Mutations in a minibinder against a Bacillaceae peptidase M48 domain-containing protein

Target sequence: MKDYSGVLHSIVRRLQKQASMNVPIQLTDYFPGERLIGGKYSLETNMITIYMEEVRKQCILLFGSDDHLNDYFTVIVAHELGHAADRSLVLLAKERSSTRCVNKKRQLSIIIEDNAWKFAMKLIPELSHILVTVRNQSMDLYGEREIIQ

Starting binder sequence: NMSIMDQIRKLMERMQQADDPKERQRLFEKILKLIDMLAGGDDDDDDDDENDNPDEVEFRLKKKQ

Folding the sequences together gives this model.
Amino acid sequence: MKDYSGVLHSIVRRLQKQASMNVPIQLTDYFPGERLIGGKYSLETNMITIYMEEVRKQCILLFGSDDHLNDYFTVIVAHELGHAADRSLVLLAKERSSTRCVNKKRQLSIIIEDNAWKFAMKLIPELSHILVTVRNQSMDLYGEREIIQ
Amino acid sequence: NMSIMDQIRKLMERMQQADDPKERQRLFEKILKLIDMLAGGDDDDDDDDENDNPDEVEFRLKKKQ
Repeated sequence: MKDYSGVLHSIVRRLQKQASMNVPIQLTDYFPGERLIGGKYSLETNMITIYMEEVRKQCILLFGSDDHLNDYFTVIVAHELGHAADRSLVLLAKERSSTRCVNKKRQLSIIIEDNAWKFAMKLIPELSHILVTVRNQSMDLYGEREIIQ
Repeated sequence: NMSIMDQIRKLMERMQQADDPKERQRLFEKILKLIDMLAGGDDDDDDDDENDNPDEVEFRLKKKQ
């Protein structure tokens, strides 16, 4: 297992302290699938996993370089802490898994993500410019609804 | 004039703050009705990239193709 820099670990500790949360945050290299996944929150284990090489790929995809990787990492961790702090997540995720309606699944995903982004914005308002860009791009995954102009 | 999503957001905030399980359930049921209004017009979607595991949520971006 790769040992990550002290800067990344200090960011994690700072955010955990700011959020008053003890949720474990594991840093690892790669997501073991085809989807571009920068982070994950597990309701079962109450654990956050960050996939640092996927995070770097996401950062380059969104901003053209990894010059602001530490700020991007901060945004992603704050977002995952938002899931861990979301008292409605269990109910929302269960409803999403149980419905057969594709449109309802998408609306539930939007709401789950919106809750996490609202938390992140409150936690790290100093990075709001990066956070808004990341949120908008991530929400495009769910926003295949008609936007007619 | 408040959008359905804005109404959901306000109910979510109330639900996050509520300690009474009955009130939390009542608020969640209101939220579900509003979600059903947003979801109207059910269509199958062949692009199924969503993680259906109820025990996980992922931060994902689409790959550039």

The 65-residue binder meets the peptidase M48 domain-containing protein in two regions. Its two helices cover target Leu91, Leu92, Leu108 and Ile111, a hydrophobic patch with a charged rim. After an acidic loop, a short binder strand pairs with the target strand around Gly39 and Tyr41, and the tail continues past target Leu36.

All structures here are predicted, and every change in binding is a model's assessment of them rather than a measurement. Each mutant is made from and compared with the working design, initially the starting sequence, and its mutations are carried forward only if it ranks higher. Mutated positions always belong to the binder.

1. With tyrosine in place of Gly41 and glutamate in place of Leu61, the mutant ranks far lower. Binder Leu61 originally rests against target Gln58, Leu62, Gln137 and Ser138, whereas Gly41 has no lasting partner. The mutant cannot be placed reliably on the target. A charge in the leucine's partly nonpolar site is a plausible cause, although the tyrosine may contribute.

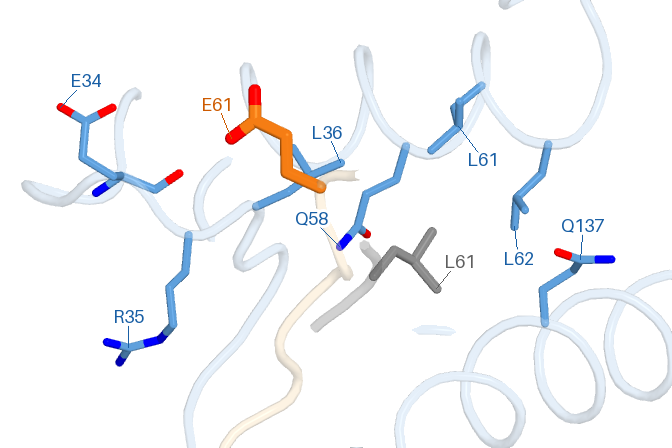
Glutamate (orange) in place of binder Leu61 (gray), overlaid on the earlier pose, with target residues including Leu36, Gln58 and Leu62 in blue. The close-ups each come from a single predicted structure, whose polar contacts are dashed; the text counts only contacts that most of the models share.

2. Tyrosine in place of Asp49 and asparagine in place of Phe59 give a much poorer predicted binder. Asp49 only grazes target Arg35, but Phe59, on the strand, fills a pocket that includes target Ile76, His79, Trp117 and Val134. No dependable binding arrangement emerges for the mutant. Small, polar asparagine probably suits this pocket poorly, though its effect is not isolated.

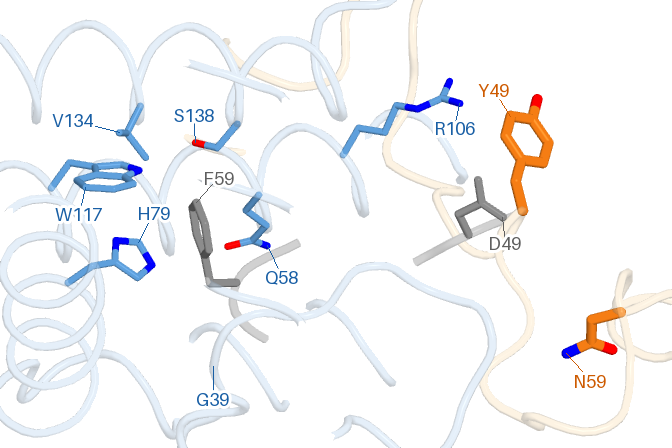
Asparagine in place of Phe59 and tyrosine in place of Asp49, overlaid on the earlier pose, with target His79, Arg106 and Trp117.

3. Glycine in place of Asp42 and valine in place of Asp43 leave the ranking about the same. Asp42 gives up a marginal contact with target Cys101 and Asn103, and neither new loop residue engages the target consistently. These two carboxylates appear dispensable.

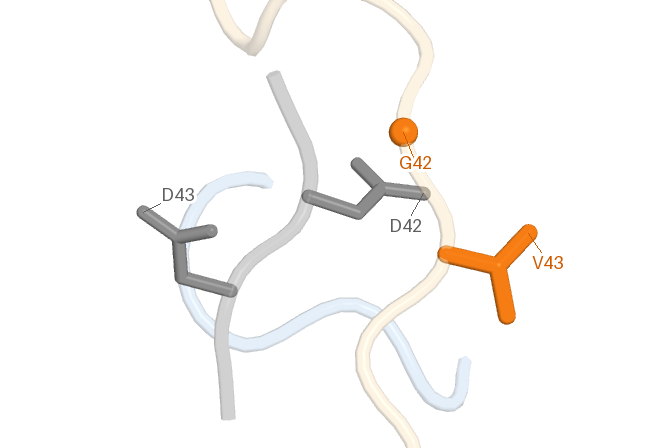
Glycine in place of Asp42 and valine in place of Asp43, with the earlier binder overlaid on the new pose and no target residue near enough to draw.

4. The mutant with aspartate in place of Arg60 and arginine in place of Lys63 scores level with the working design. Asp60 turns a like-charge encounter with target Arg35 into a salt bridge but no longer reaches target Leu141. In the tail, Arg63 loses the lysine's contacts with target Glu34 and Leu36. The gain and losses may cancel.

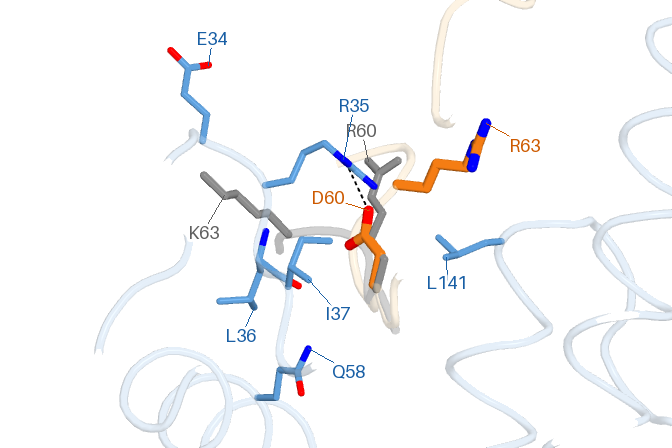
Aspartate in place of Arg60 and arginine in place of Lys63, with target Glu34, Arg35, Leu36 and Leu141.

5. Valine in place of Ile35 and glycine in place of Asp45 are computed to be favorable, and both enter the working design. In the second helix, the smaller Val35 stays against target Lys104 and Leu108 but leaves target Ile111. Position 45 skims target Val102 before and after. The contacts do not explain the gain; an easier helix fit or a more flexible loop is possible.

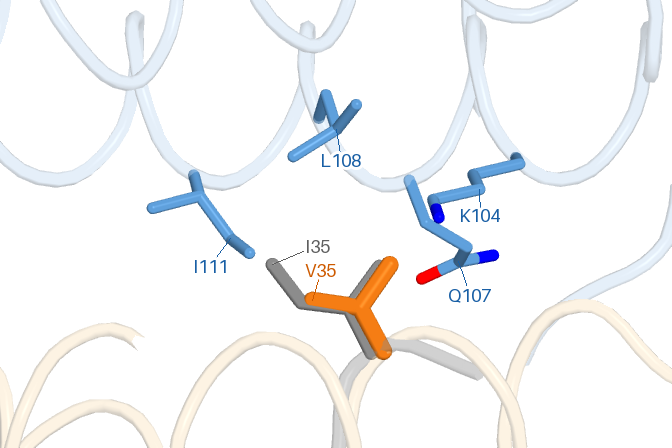
Valine in place of Ile35, with target Lys104, Gln107, Leu108 and Ile111.

6. Aspartate in place of Ala18 and phenylalanine in place of Asn51 are computed to be neutral. Position 18 keeps its hydrogen bond to target Arg87, which it makes through its backbone. Phe51 trades a glancing contact with target Arg35 for packing against target Arg96, Lys105 and Tyr142, yet this added contact from the loop brings no evident benefit.

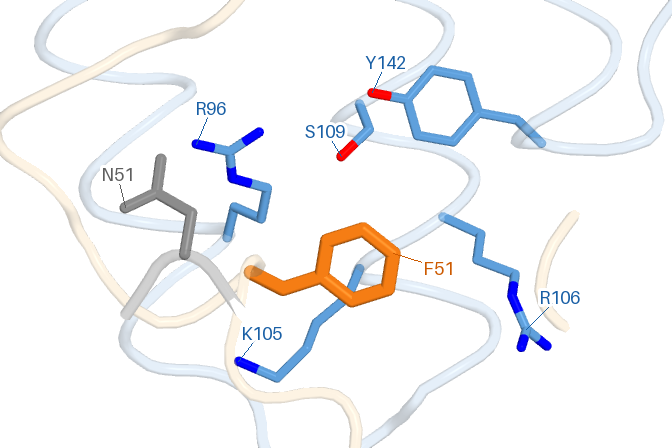
Phenylalanine in place of Asn51 near target Arg96, Lys105 and Tyr142, with the earlier binder overlaid on the new pose.

7. With phenylalanine in place of Met15 and valine in place of Glu50, the mutant ranks higher and becomes the working design. Phe15, in the first helix, retains target Ser88 and adds target Leu91. Position 50 moves from target Arg35 to target Lys105 and Arg106, while binder Met12 shifts from target Ile111 to target Ser88, Leu92 and Asn115. Fuller coverage of the target's leucines may underlie the gain, but neither mutation can be credited alone.

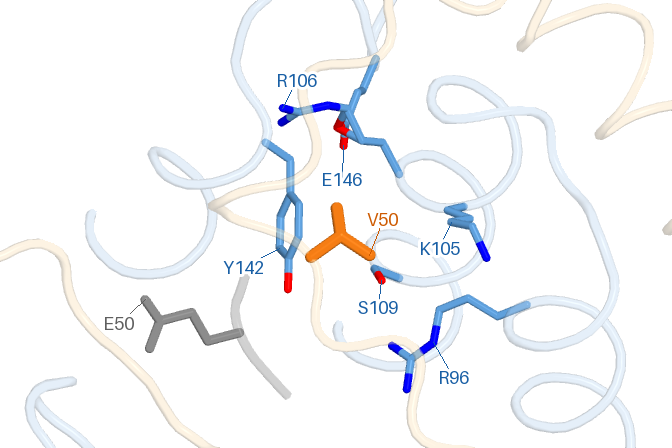
Valine in place of Glu50 near target Arg96, Lys105 and Arg106, with the earlier binder overlaid on the new pose.

8. Leucine in place of Asp47 and lysine in place of Asp55 are expected neither to help nor to hurt. Leu47 adds target Lys105 to an existing contact with target Val102. Lys55 removes a like-charge pairing with target Glu44 and preserves the backbone hydrogen bond to target Leu43. No salt bridge results, which may limit the value of reversing the charge.

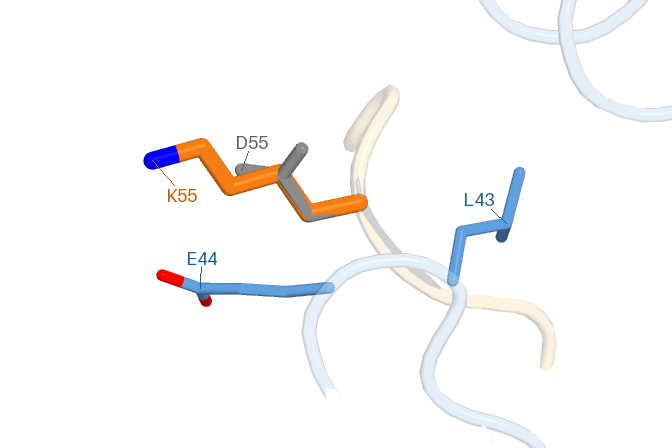
Lysine in place of Asp55, with target Leu43 and Glu44.

9. Aspartate in place of Glu13 and serine in place of Ala18 yield a comparable predicted binder. Although shorter, Asp13 still forms the salt bridge from the first helix to target Lys118, and the Ser18 backbone still bonds to target Arg87. Conservation of both interactions fits the unchanged rank.

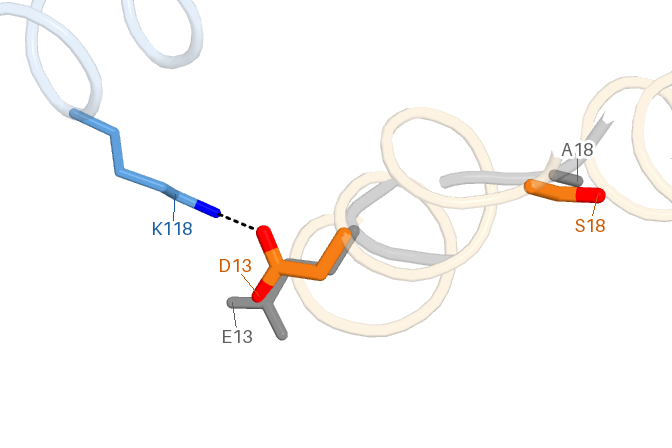
Aspartate in place of Glu13 and serine in place of Ala18, with target Lys118.

10. With leucine in place of Phe28 and phenylalanine in place of Val57, the ranking hardly moves. Leu28, in the second helix, keeps target Leu91 but loses target Leu92. Phe57 maintains strand pairing with target Tyr41 and extends beyond target His83 and Leu89 to target Leu43, Ala93 and Ile112. This site seems to have room for a ring, though opposing effects could be hidden.

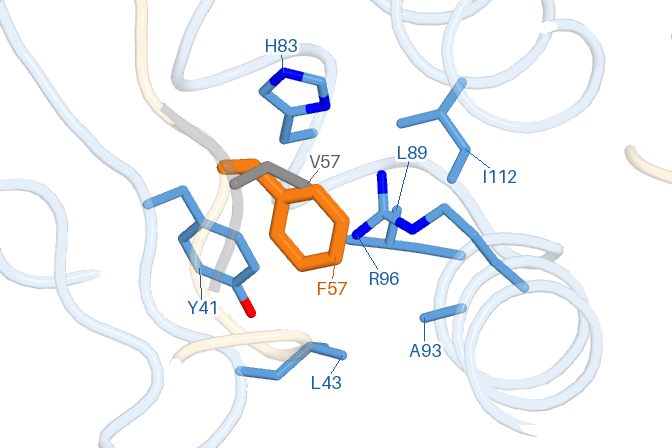
Phenylalanine in place of Val57, with target Tyr41, Leu43, His83, Leu89 and Ile112.

11. Lysine in place of Arg24 and arginine in place of Lys64 score on a par with the working design. Lys24 withdraws from target Arg87, giving up a hydrogen bond to its backbone but also separating two positive charges, changes that may offset each other. Arg64 lies against target Leu61, as the lysine does.

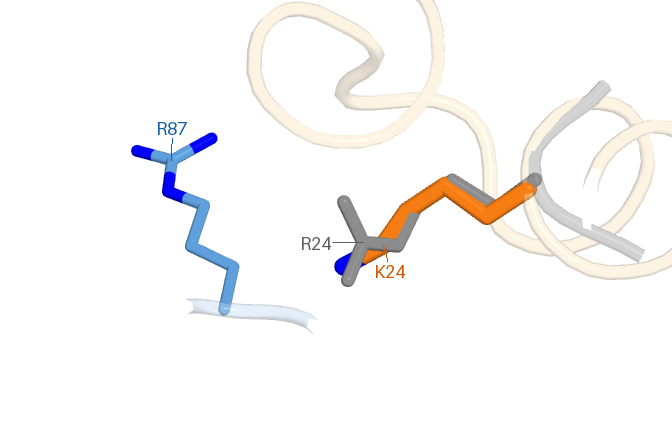
Lysine in place of Arg24, with target Arg87.

12. Leucine in place of Phe28 and leucine in place of Ala39 are expected to hurt greatly. Leu28 again loses target Leu92. Leu39 meets the same target residues as alanine, Asn103 and Lys104, but binder Val35 slides from target Leu108 to target Gln107. Because Leu28 is tolerated in mutant 10, albeit with a different partner mutation, the likelier cause is that bulk at position 39 displaces the second helix.

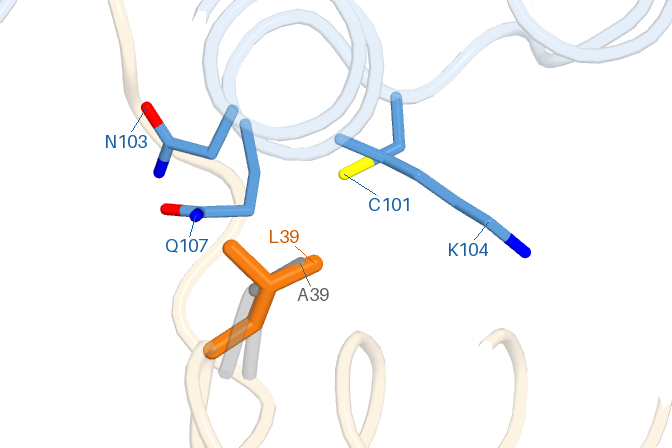
Leucine in place of Ala39, with target Cys101, Asn103, Lys104 and Gln107.

13. Methionine in place of Arg24 and lysine in place of Asp55 make no appreciable difference to the rank. The new side chains rest against target Arg87 and Glu44, respectively, each relieving a like-charge pairing. Binder Asp19, however, loses its salt bridge to target Arg87, perhaps erasing any benefit.

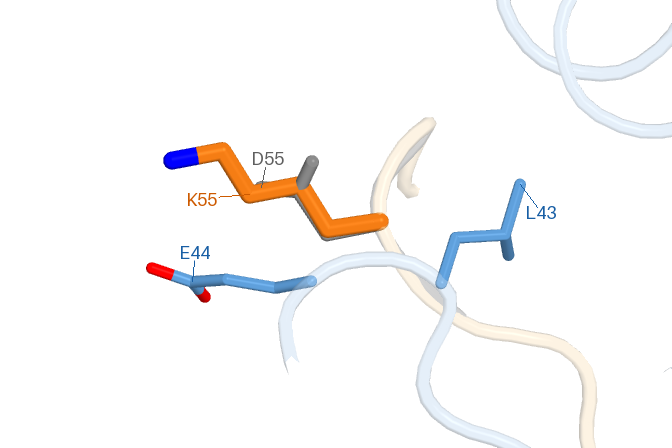
Lysine in place of Asp55, beside target Leu43 and Glu44.

14. The mutant with glutamine in place of Arg60 and arginine in place of Lys64 ranks alongside the working design. Gln60 hydrogen-bonds to target Arg35 and remains against target Ile37 and Leu141, while Arg64 drifts from target Leu61. As in mutant 4, removing the positive charge beside target Arg35 brings no net predicted gain.

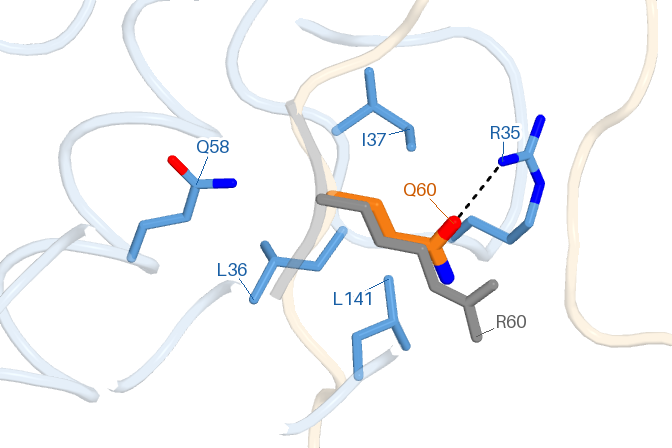
Glutamine in place of Arg60, with target Arg35, Ile37 and Leu141.

15. Histidine in place of Asp42 and glutamine in place of Val57 score below the working design. His42 loses a backbone hydrogen bond to target Asn103, but that bond also disappears in the neutral mutants 10 and 14. Gln57 keeps the strand pairing and bonds to target Arg96, yet no longer packs against target Tyr41. Since valine and phenylalanine are both accepted here, a polar amide beside target Leu89 is the more probable liability.

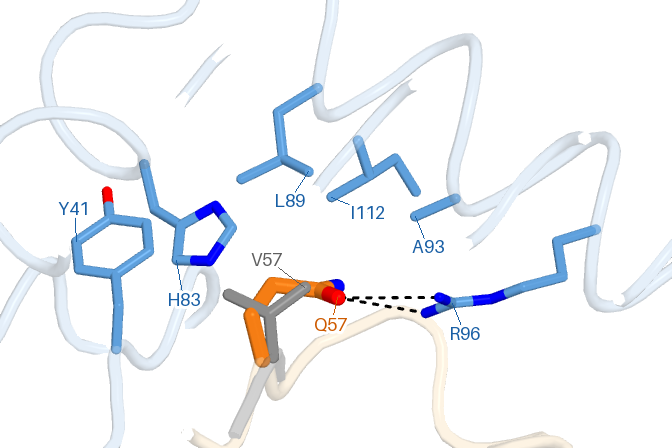
Glutamine in place of Val57, with target Tyr41, His83, Leu89 and Arg96.

16. Phenylalanine in place of Asp55 and isoleucine in place of Arg60 are computed to be strongly unfavorable. Phe55 settles against target Leu43, Ala93 and Lys94, and binder Asn51 and Asp52 release target Arg96. Ile60 keeps target Ile37 but loses target Arg35 and Leu141. Most of these losses also occur in neutral mutants, so the contacts explain the large drop poorly. One distinction that may matter is that every tolerated residue at position 60 engages target Arg35.

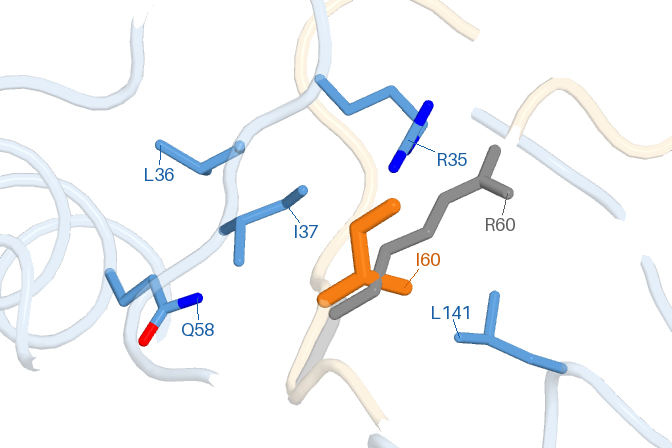
Isoleucine in place of Arg60, with target Arg35, Ile37 and Leu141.

17. Isoleucine in place of Asp44 and leucine in place of Phe59 give a roughly equivalent predicted binder. Ile44 exchanges faint contacts with target Val102 and Asn103 for packing against target Arg100. Leu59 retains the backbone pairing and target Ile76, His79 and Trp117, though not target Val134 or Ser138. Set against mutant 2, this suggests that the pocket needs hydrophobicity more than aromaticity.

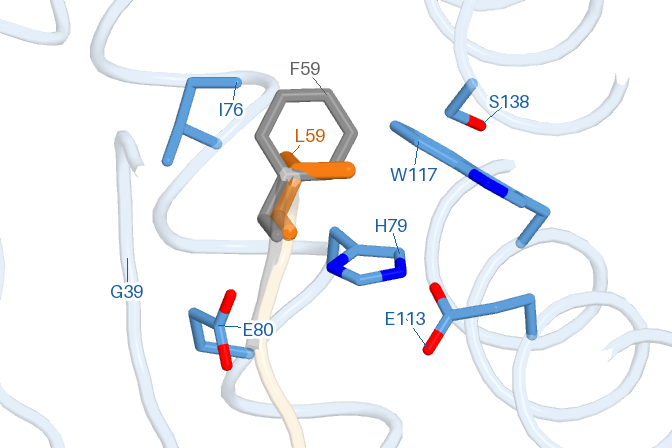
Leucine in place of Phe59, with target Gly39, Ile76, His79 and Trp117.

18. With glutamine in place of Ala18 and methionine in place of Leu38, the rank is essentially unchanged. The backbone at position 18 again bonds to target Arg87. Met38, near the end of the second helix, leans on target Gln107 as leucine does, consistent with their similar size and nonpolar character.

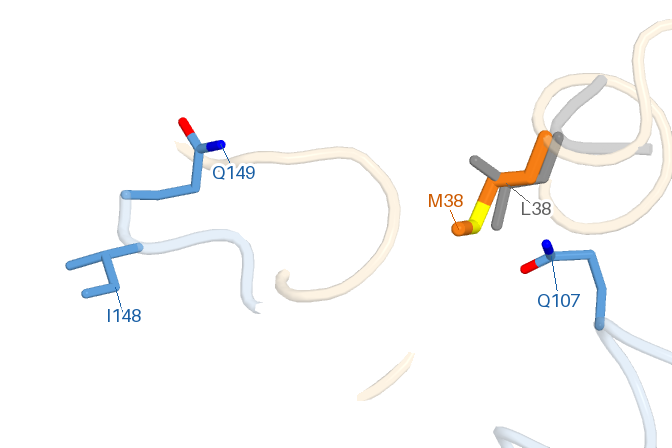
Methionine in place of Leu38, with target Gln107, Ile148 and Gln149.

The best design overall is mutant 7, which carries phenylalanine in place of Met15, valine in place of Ile35, glycine in place of Asp45 and valine in place of Glu50. It ranks far higher than the starting design, and its interface is predicted with confidence.

Final binder sequence: NMSIMDQIRKLMERFQQADDPKERQRLFEKILKLVDMLAGGDDDGDDDDVNDNPDEVEFRLKKKQ

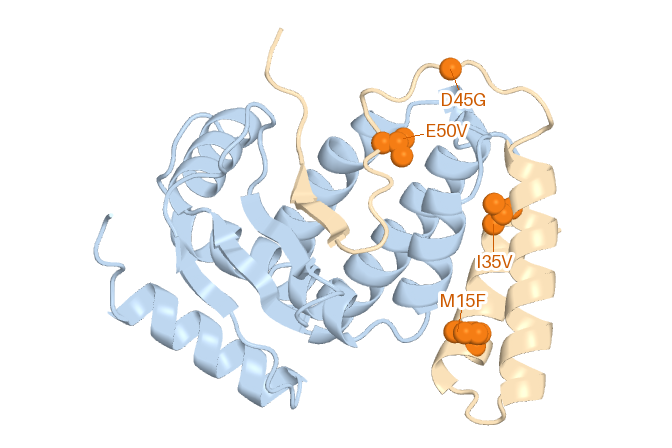
The final complex, with the target in pale blue, the binder in pale orange and side chains that differ from the start as orange spheres.

The predictions favor a binder whose strand and flanking residues pair with the target backbone between Leu36 and Leu43 and are anchored by hydrophobic side chains. In the binder, that means valine or phenylalanine at 57, phenylalanine or leucine at 59, and leucine at 61. Position 60 accepts arginine, aspartate or glutamine beside target Arg35.

On the helices, the favored design covers target Leu91, Leu92, Leu108 and Ile111 with nonpolar residues, including binder Ile8, Met12, Phe15, Phe28 and Val35, and keeps a small alanine at 39. Around them, binder Arg9, Glu13, Asp19 and Asp36 complement target Asp114, Lys118, Arg87 and Lys104, respectively. Both improving mutants remove a carboxylate from the connecting loop, but other such removals bring no gain.

The predictions argue against polar or charged residues at binder positions 57, 59 and 61, added bulk at 39, and the combination of Phe55 with Ile60, although each of these inferences rests on paired mutations. Extra loop contacts or relief of like charges at the rim do not reliably improve predicted binding.